Changing a minibinder against a tail assembly chaperone

The target was a tail assembly chaperone from Alphaproteobacteria, possibly just one domain of it.

Target sequence: MTKEQVTQVATDEFDLTELDAADEDVMVVKRNDGTETGWKWTFAGPGHPKTIEQSNRLARERLRREKEQEQAQVNGKKWKAPDETPNEVLERNVRLVVERLLGWSPIKMNGQDHPFSPENAKALLTDRRKGTLLIQSLEFLGDDAAFTQRSENS

Starting minibinder sequence: SMSPTEGLRAVQNDPEAHDLFFDFRLFELSLKYGFSPGGSLSVAKELLELVDAYIEEKGDDNPIVRMMRATLRDVIEELERQ

Predicted structure:
């Protein structure tokens, strides 16, 4: 009798890494008409350290705002959110996408290779004339089905 | 009168309208995801001022522009109730 046959068949077929959350999610970039381009962006998935760091930062900001609102009520004052401009909304959302963007498949711009870097990604995502890049990235990252199913373990 | 499909194409071919519509869509997505840091009222008011300025200059024939104005007015009213 071998160790493998008596105690190990069911347990040896199970590997603990099967429980790991997906570390990466791939988005296929679409044209304005919805057709796929073949260009692929790799994002940090729900279990990735970058996603966790972003989530923790956003949670701290929410808690700080809640405390500010409570303090205003205690002082008998109306809480007022800080002013923001449309360009600041753009920059905040570009940051959200870039923080989770790990890379992209080979692509050309003006006939030349356009390699991935955080700087190149920020430039593309900030360009309103390429606005579909930011819009579809936010929809991909914010898709409740992709992330809620992994977090809501119902 | 212009159809919504014709309106969207007109927006995409007018750089001023294009940028305004993009900022509008980005604002809507920011609200949808809950990542808006409470500055939403100031952004909505600024966008409405820009939409109103566009209408003053070029009229309100485009249904996409009218939709933006109506949506921003509704958002502002809701946020002011809070």
């Amino acid at each position: 009798m071998t160790k493998e046959q008596v105690t190990q068949v069911a347990t040896d077929e199970f590997d603990l890494t099967e429980l790991d959350a997906a570390d990466e999610d791939v988005m296929v970039v679409k044209r304005n008409d919805g057709t796929e381009t073949g260009w692929k962006w790799t994002f940090a998935g729900p279990g990735h350290p970058k996603t966790i760091e972003q989530s923790n930062r956003l949670a701290r900001e929410r808690l700080r705002r809640e405390k500010e609102q409570e303090q205003a009520q205690v002082n008998g004052k109306k809480w007022k959110a800080p002013d923001e401009t449309p360009n600041e909304v753009l920059e905040r959302n570009v940051r959200l996408v870039v923080e989770r963007l790990l890379g992209w498949s080979p692509i050309k711009m003006n006939g030349q290779d356009h390699p991935f870097s955080p700087e190149n990604a920020k430039a593309l995502l900030t360009d309103r004339r390429k606005g579909t890049l930011l819009i579809q990235s936010l929809e991909f990252l914010g898709d409740d089905a992709a992330f809620t199913q992994r977090s809501e373990n119902s | 009168s212009m159809s919504p499909t014709e309106g969207l194409r007109a927006v995409q071919n007018d750089p001023e309208a294009h940028d305004l519509f993009f900022d509008f869509r980005l604002f809507e997505l920011s609200l949808k995801y809950g990542f808006s840091p409470g500055g939403s009222l100031s952004v909505a008011k600024e966008l409405l001022e820009l939409v109103d300025a566009y209408i003053e200059e070029k009229g309100d024939d485009n249904p996409i522009v009218r939709m933006m104005r109506a949506t921003l007015r509704d958002v502002i009213e809701e946020l002011e109730r809070q």

Every structure and outcome here is a computed prediction, with no affinity measurement behind it.

1. We began with R25→V, in the binder's second helix. The arginine lay against the target's I135 and formed a salt bridge with its E139. This change was predicted to boost binding, and the variant became the parent sequence, the best design so far, on which the next step was built. Valine gave up the salt bridge but stayed on I135, while in the first helix the binder's P4 reached I135 and its R9 reached the target's N32 and D33. A compact nonpolar side chain probably suited the isoleucine and may have let that helix settle closer.

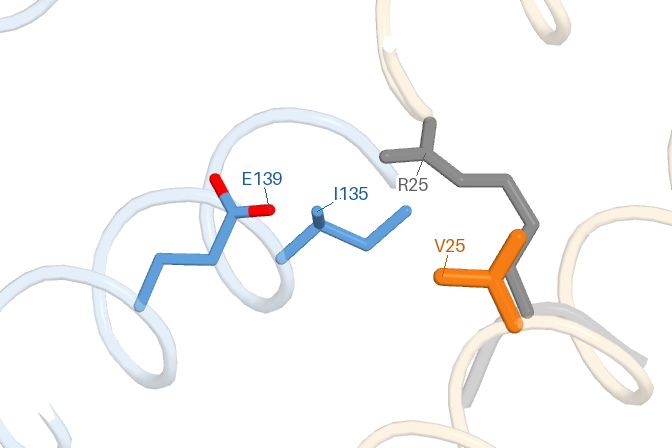
R25→V beside the target's I135 and E139, with the old side chain in gray, the new one in orange and target residues in blue. These views use one predicted model apiece and draw its polar contacts as dashes; a bond that most other predictions lack is treated as absent in the text.

2. Next came K58→Y, in the third helix, where the lysine had no lasting contact with the target. The predicted effect was neutral, so the parent sequence stayed. Tyrosine found no partner either, presumably because the position lay outside the interface.

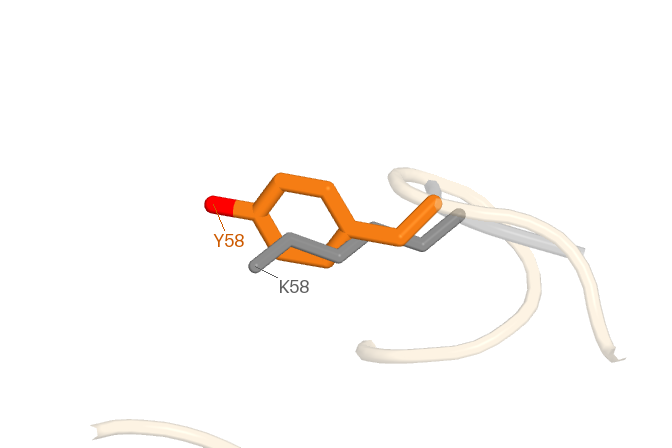
K58→Y, with no target residue near enough to be shown.

3. R9→Q replaced the first-helix arginine that now touched the target's N32 and D33. The change was predicted to be tolerated, but we did not keep it. Glutamine touched only N32, and elsewhere the binder's Y33 gained a hydrogen bond to the target's D143. A positive charge near the acidic D33 was apparently optional.

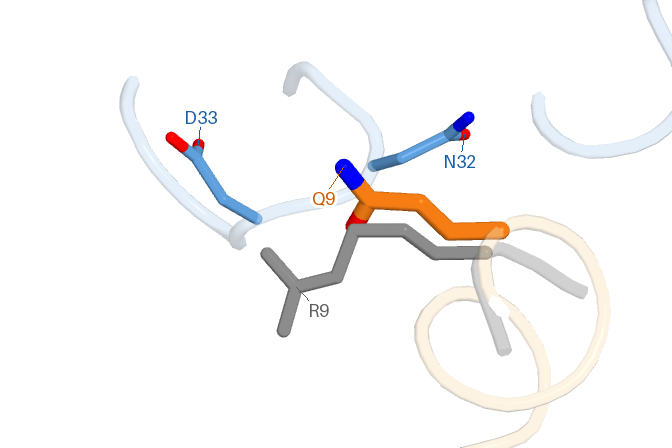
R9→Q with the target's N32 and D33.

4. With P37→N we came to the loop between the binder's second and third helices, where proline rested against the target's R92. The variant outperformed the parent sequence in silico and took its place. Asparagine still touched R92, and it added a hydrogen bond to the target's E84 and another, through the backbone, to its R65. The binder's Y33 also met the target's E139. Unlike proline, asparagine has a polar side chain and allows the backbone more freedom, and either may have helped the loop fit these charged neighbors.

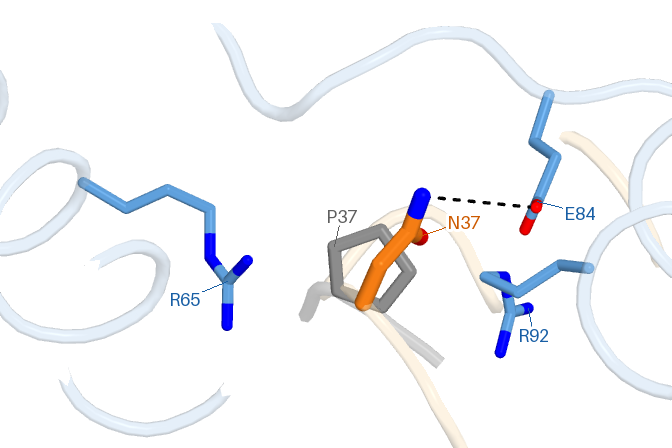
P37→N among the target's R65, E84 and R92.

5. H18→N altered the second helix, where histidine leaned on the target's R129 and hydrogen-bonded to it. The change was predicted to be harmless, and the parent sequence stood. Asparagine bonded to the backbone of the target's R128 instead. Among other shifts, the binder's Q12 gained a hydrogen bond to the target's N32, while its N37 lost the bonds to R65 and E84. Either gains offset losses, or those bonds were not the whole explanation for step 4.

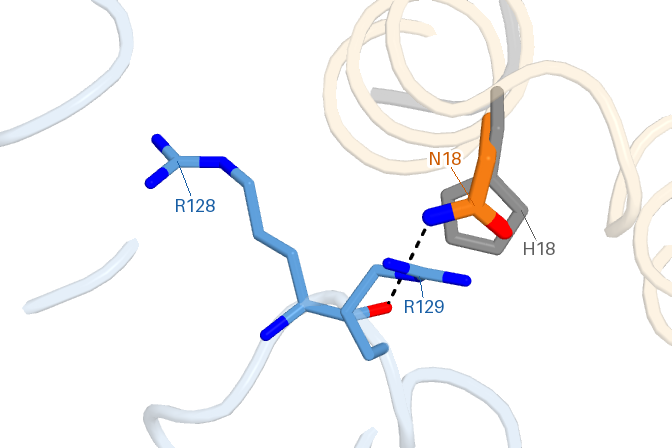
H18→N next to the target's R128 and R129.

6. V51→A shortened a third-helix side chain that had no consistent partner on the target. Predicted binding was essentially unchanged, and we retained valine. Alanine made no contact either. The hydrogen bond from the binder's Y33 to the target's D143 reappeared, again without evident benefit.

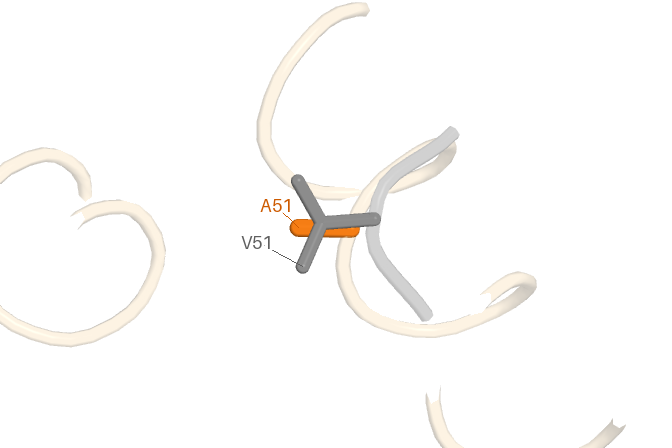
V51→A, too far from the target for any of its residues to appear.

7. This step combined T5→I + V43→Y. In the first helix, T5 touched the target's N32; in the third, V43 nestled against its E84, T85, P86 and V89. The pair was predicted to be damaging and was dropped. Isoleucine kept N32 and added the target's T132, while tyrosine let go of E84. The binder's E46 and L47 both left P86, and its S42 traded a hydrogen bond with the E84 backbone for one with the target's D83. The bulky ring may have pushed the third helix away, although neither change was tested alone.

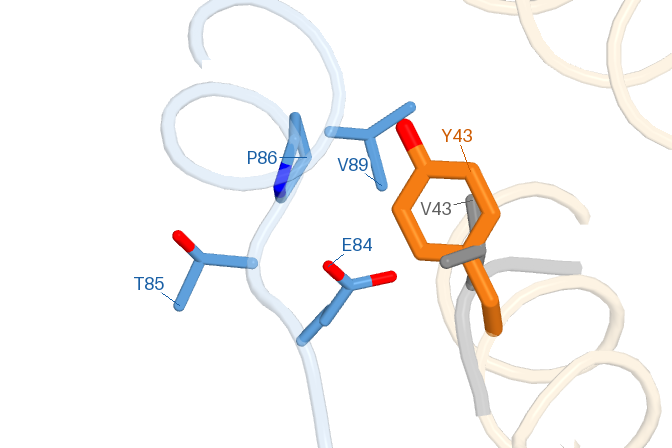
V43→Y against the target's E84, T85, P86 and V89.

8. A10→M lengthened a first-helix residue that did not regularly touch the target. The predicted effect was negligible, leaving the parent sequence in place. Methionine did not engage the target either, so its extra nonpolar surface probably had nothing there to cover.

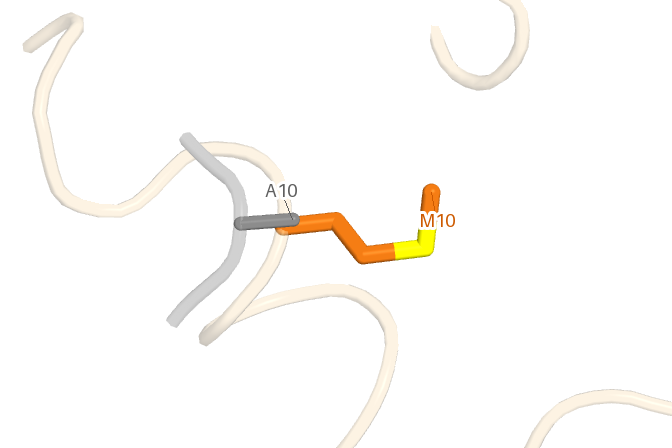
A10→M, with no target residue within drawing distance.

9. S42→F changed a third-helix serine that hydrogen-bonded to the backbone of the target's E84. The variant underperformed in silico, and we set it aside. Phenylalanine lay against the target's D83 and E84 without that bond, and the neighboring binder residue V43 lost touch with the target's P86. A large hydrophobic ring was probably a poor match for this exposed acidic loop.

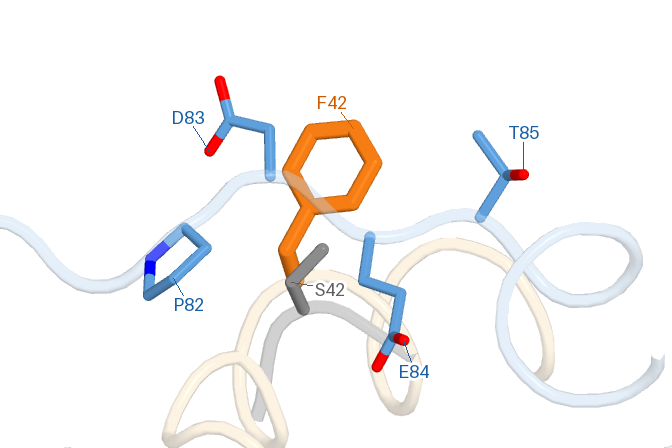
S42→F along the target's P82, D83, E84 and T85.

10. Y33→L came at the end of the second helix, where tyrosine covered the target's E139 and G142. It was predicted to be tolerated, with no gain to justify keeping it. Leucine turned to the target's L138 instead. The binder's L26 picked up the target's V89 and N93, while its S30 lost a hydrogen bond to N93 and its L8 left I135. The new nonpolar contacts may have roughly repaid the losses.

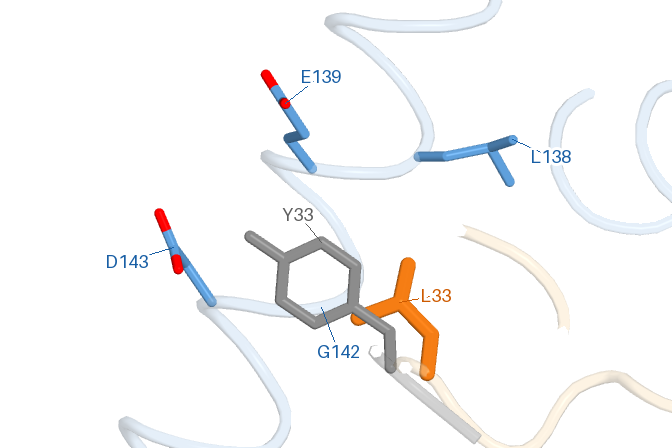
Y33→L near the target's L138, E139, G142 and D143.

11. F22→V + S30→N both fell in the second helix. F22 spread across the target's L90, R128, G131, L134 and I135, and S30 hydrogen-bonded to its N93. Together the changes were predicted to be advantageous, and this variant became the parent sequence. Valine touched only G131, whereas asparagine bonded to the target's R92 as well as N93. In the first helix, T5 reached the target's D33, and L8 moved from I135 to T132. The longer polar reach at position 30 may have helped, or a smaller residue may have fitted better over the glycine; the credit could not be divided.

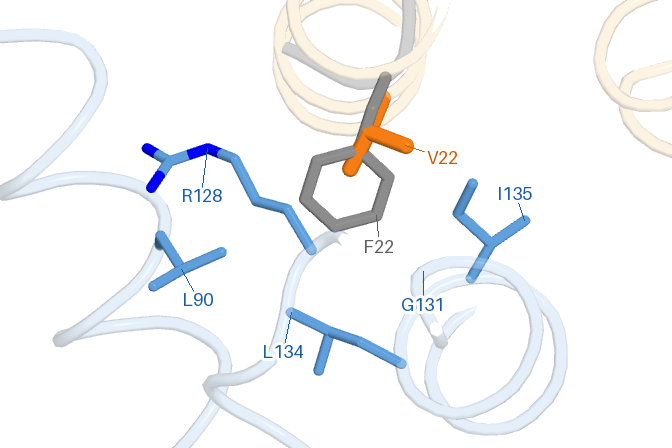
F22→V facing the target's L90, R128, G131, L134 and I135.

12. E46→I removed a third-helix charge that sat against the target's T85 and P86. The variant performed much like the parent sequence in silico and was not adopted. Isoleucine kept the same partners, although the binder's V43 slipped off T85. The glutamate had probably been contributing its carbon chain more than its charge.

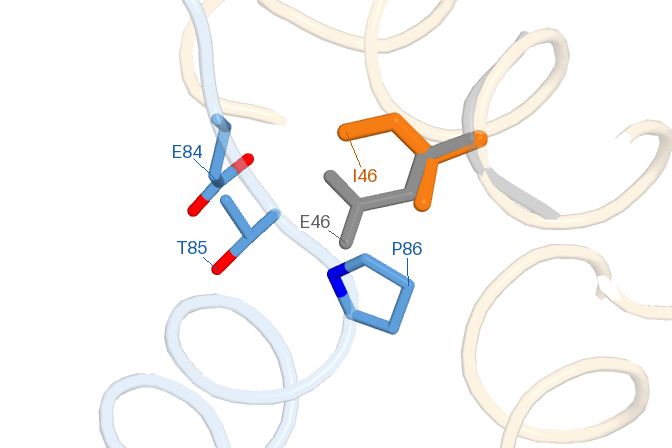
E46→I beside the target's E84, T85 and P86.

13. L8→F enlarged a first-helix residue that rested on the target's T132. This was predicted to be harmless, and we stayed with leucine. The ring touched the target's N32 and I135 as well as T132, but the binder's P4 lost I135, and its T5 and R9 lost N32. Phenylalanine seemed mainly to take over its neighbors' contacts.

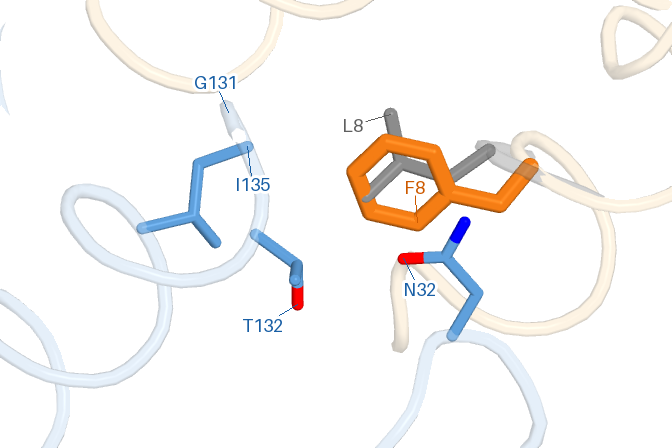
L8→F with the target's N32, G131, T132 and I135.

14. In R9→W + E46→L, the first-helix arginine had been touching the target's N32 and D33, and the third-helix glutamate its T85 and P86. The combined predicted effect was neutral, so neither change was retained. Tryptophan only grazed N32, while leucine held T85 and P86, and the binder's V43 again left T85. This agreed with steps 3 and 12, where neither charge had seemed necessary.

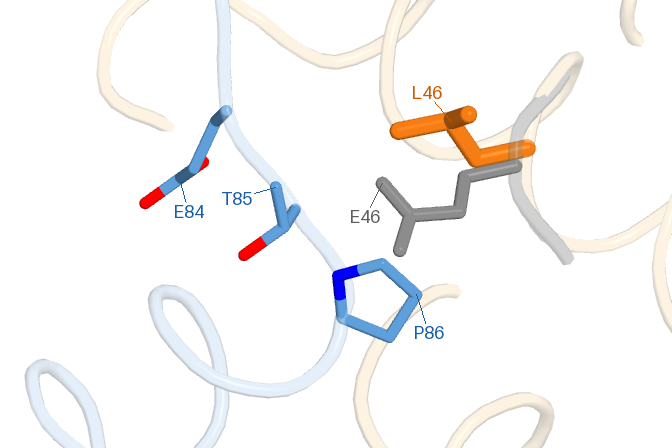
E46→L next to the target's E84, T85 and P86.

15. F35→V shrank a binder loop residue whose ring lay on the target's L96 and L138 and whose backbone hydrogen-bonded to its R92. The change was predicted to be tolerated, and the parent sequence remained. Valine preserved the backbone bond and the L96 contact, and exchanged L138 for the target's F147. Elsewhere, the binder's V43 lost the target's P86. A smaller hydrophobic side chain apparently served this nonpolar patch about equally well.

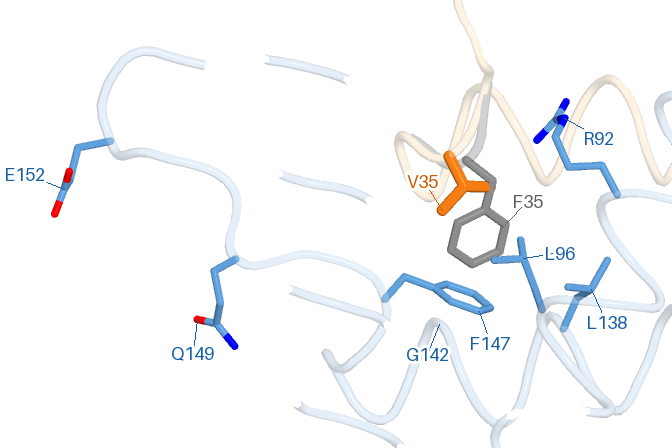
F35→V with nearby target residues, including R92, L96, L138 and F147.

16. S42→K returned to the third-helix serine bonded to the backbone of the target's E84. Predicted binding hardly moved, and we kept serine. Lysine lost that bond but formed a salt bridge with the target's D83, while the binder's N37 gained the target's P82 and its V43 lost T85. Since phenylalanine had also lost the bond, the difference probably lay in lysine's ability to offer the acidic loop another polar interaction.

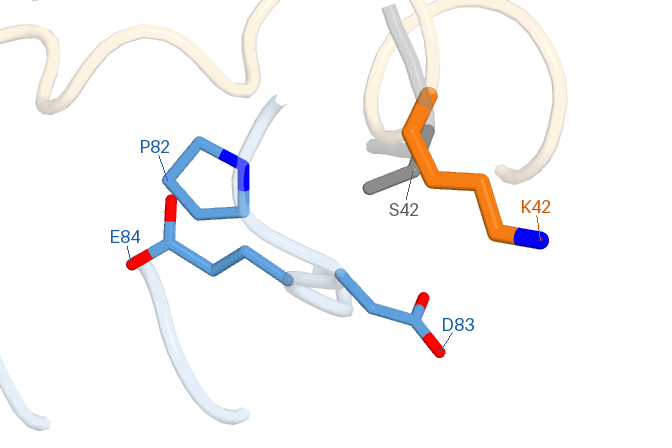
S42→K by the target's P82, D83 and E84.

17. F35→Q + G39→Y changed the binder's loop in two places. F35 sat on the target's L96 and L138 with its backbone bonded to R92, and G39 only brushed the target's P82 and E84. The pair was predicted to diminish binding sharply and was rejected. Glutamine lost the phenylalanine's contacts and merely skimmed the target's R62, while tyrosine scarcely reached its A81. The binder's S36 gained a backbone hydrogen bond to the target's R65, but its L29 left I135 and its N30 lost the bond to N93. Putting a polar residue on the hydrophobic patch, losing a flexible glycine, or both may have dislodged the loop.

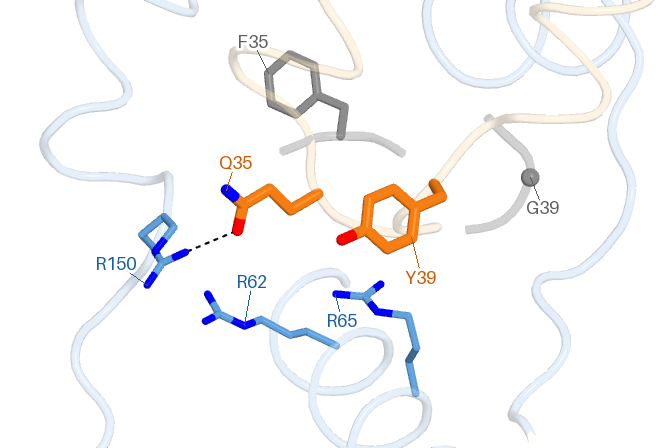
F35→Q + G39→Y with the target's R62, R65 and R150, the old binder superimposed on the new pose.

18. P4→H + G34→T paired a first-helix proline that touched the target's I135 with a loop glycine that had no stable target contact. The predicted effect was negative, and the parent sequence was kept. Histidine left I135 and hydrogen-bonded to the target's E139, while threonine found no partner. The binder's Y33 lost E139, and its F35 and N37 lost their backbone bonds to the target's R92 and R65. Glycine permits turns that a branched residue resists, so threonine may have distorted the loop, but histidine could equally have been responsible.

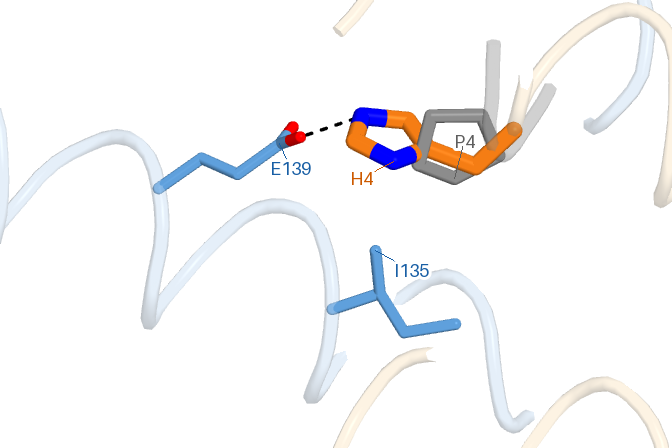
P4→H beside the target's I135 and E139.

The best design overall was the one from step 11, carrying F22→V + R25→V + S30→N + P37→N. It far outperformed the starting design in silico, and its interface was predicted with confidence.

Final minibinder sequence: SMSPTEGLRAVQNDPEAHDLFVDFVLFELNLKYGFSNGGSLSVAKELLELVDAYIEEKGDDNPIVRMMRATLRDVIEELERQ

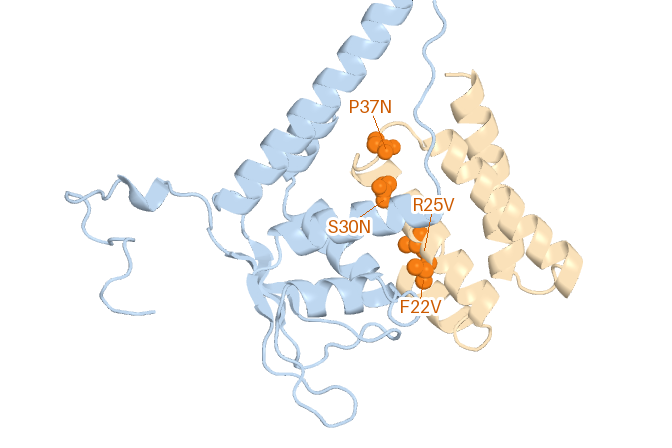
The final complex, with the target in pale blue, the binder in pale orange and the side chains changed from the start as orange spheres.

So what did this target want from a binder? The predictions favored a nonpolar face on the second helix, with V22, V25, L26 and L29 covering the target's L90, G131, L134, I135 and L138. At position 25, compact valine was preferred to a salt-bridging arginine. Polar residues bordered that face: the binder's D19 and D23 paired with the target's R129 and R128, and its N30 bonded to R92 and N93, although N30 and V22 were only assessed together.

In the binder's loop, the predictions favored a hydrophobic residue at 35, phenylalanine or valine, over the target's L96, and asparagine rather than proline at 37, near its R65, E84 and R92. On the third helix, they favored serine or lysine at 42, facing the acidic loop, in a design where V43, residue 46 and L47 lay against the target's P86. Binder positions 8, 9, 18, 33 and 46 accepted the alternatives tried, and changes away from the interface, at 10, 51 and 58, brought nothing.

The clearest thing to avoid, by these predictions, was phenylalanine at binder position 42. Tyrosine at 43, glutamine at 35 and replacement of the loop glycines at 34 and 39 also warranted caution, though each appeared only in an unfavorable pair and shared suspicion with its partner change.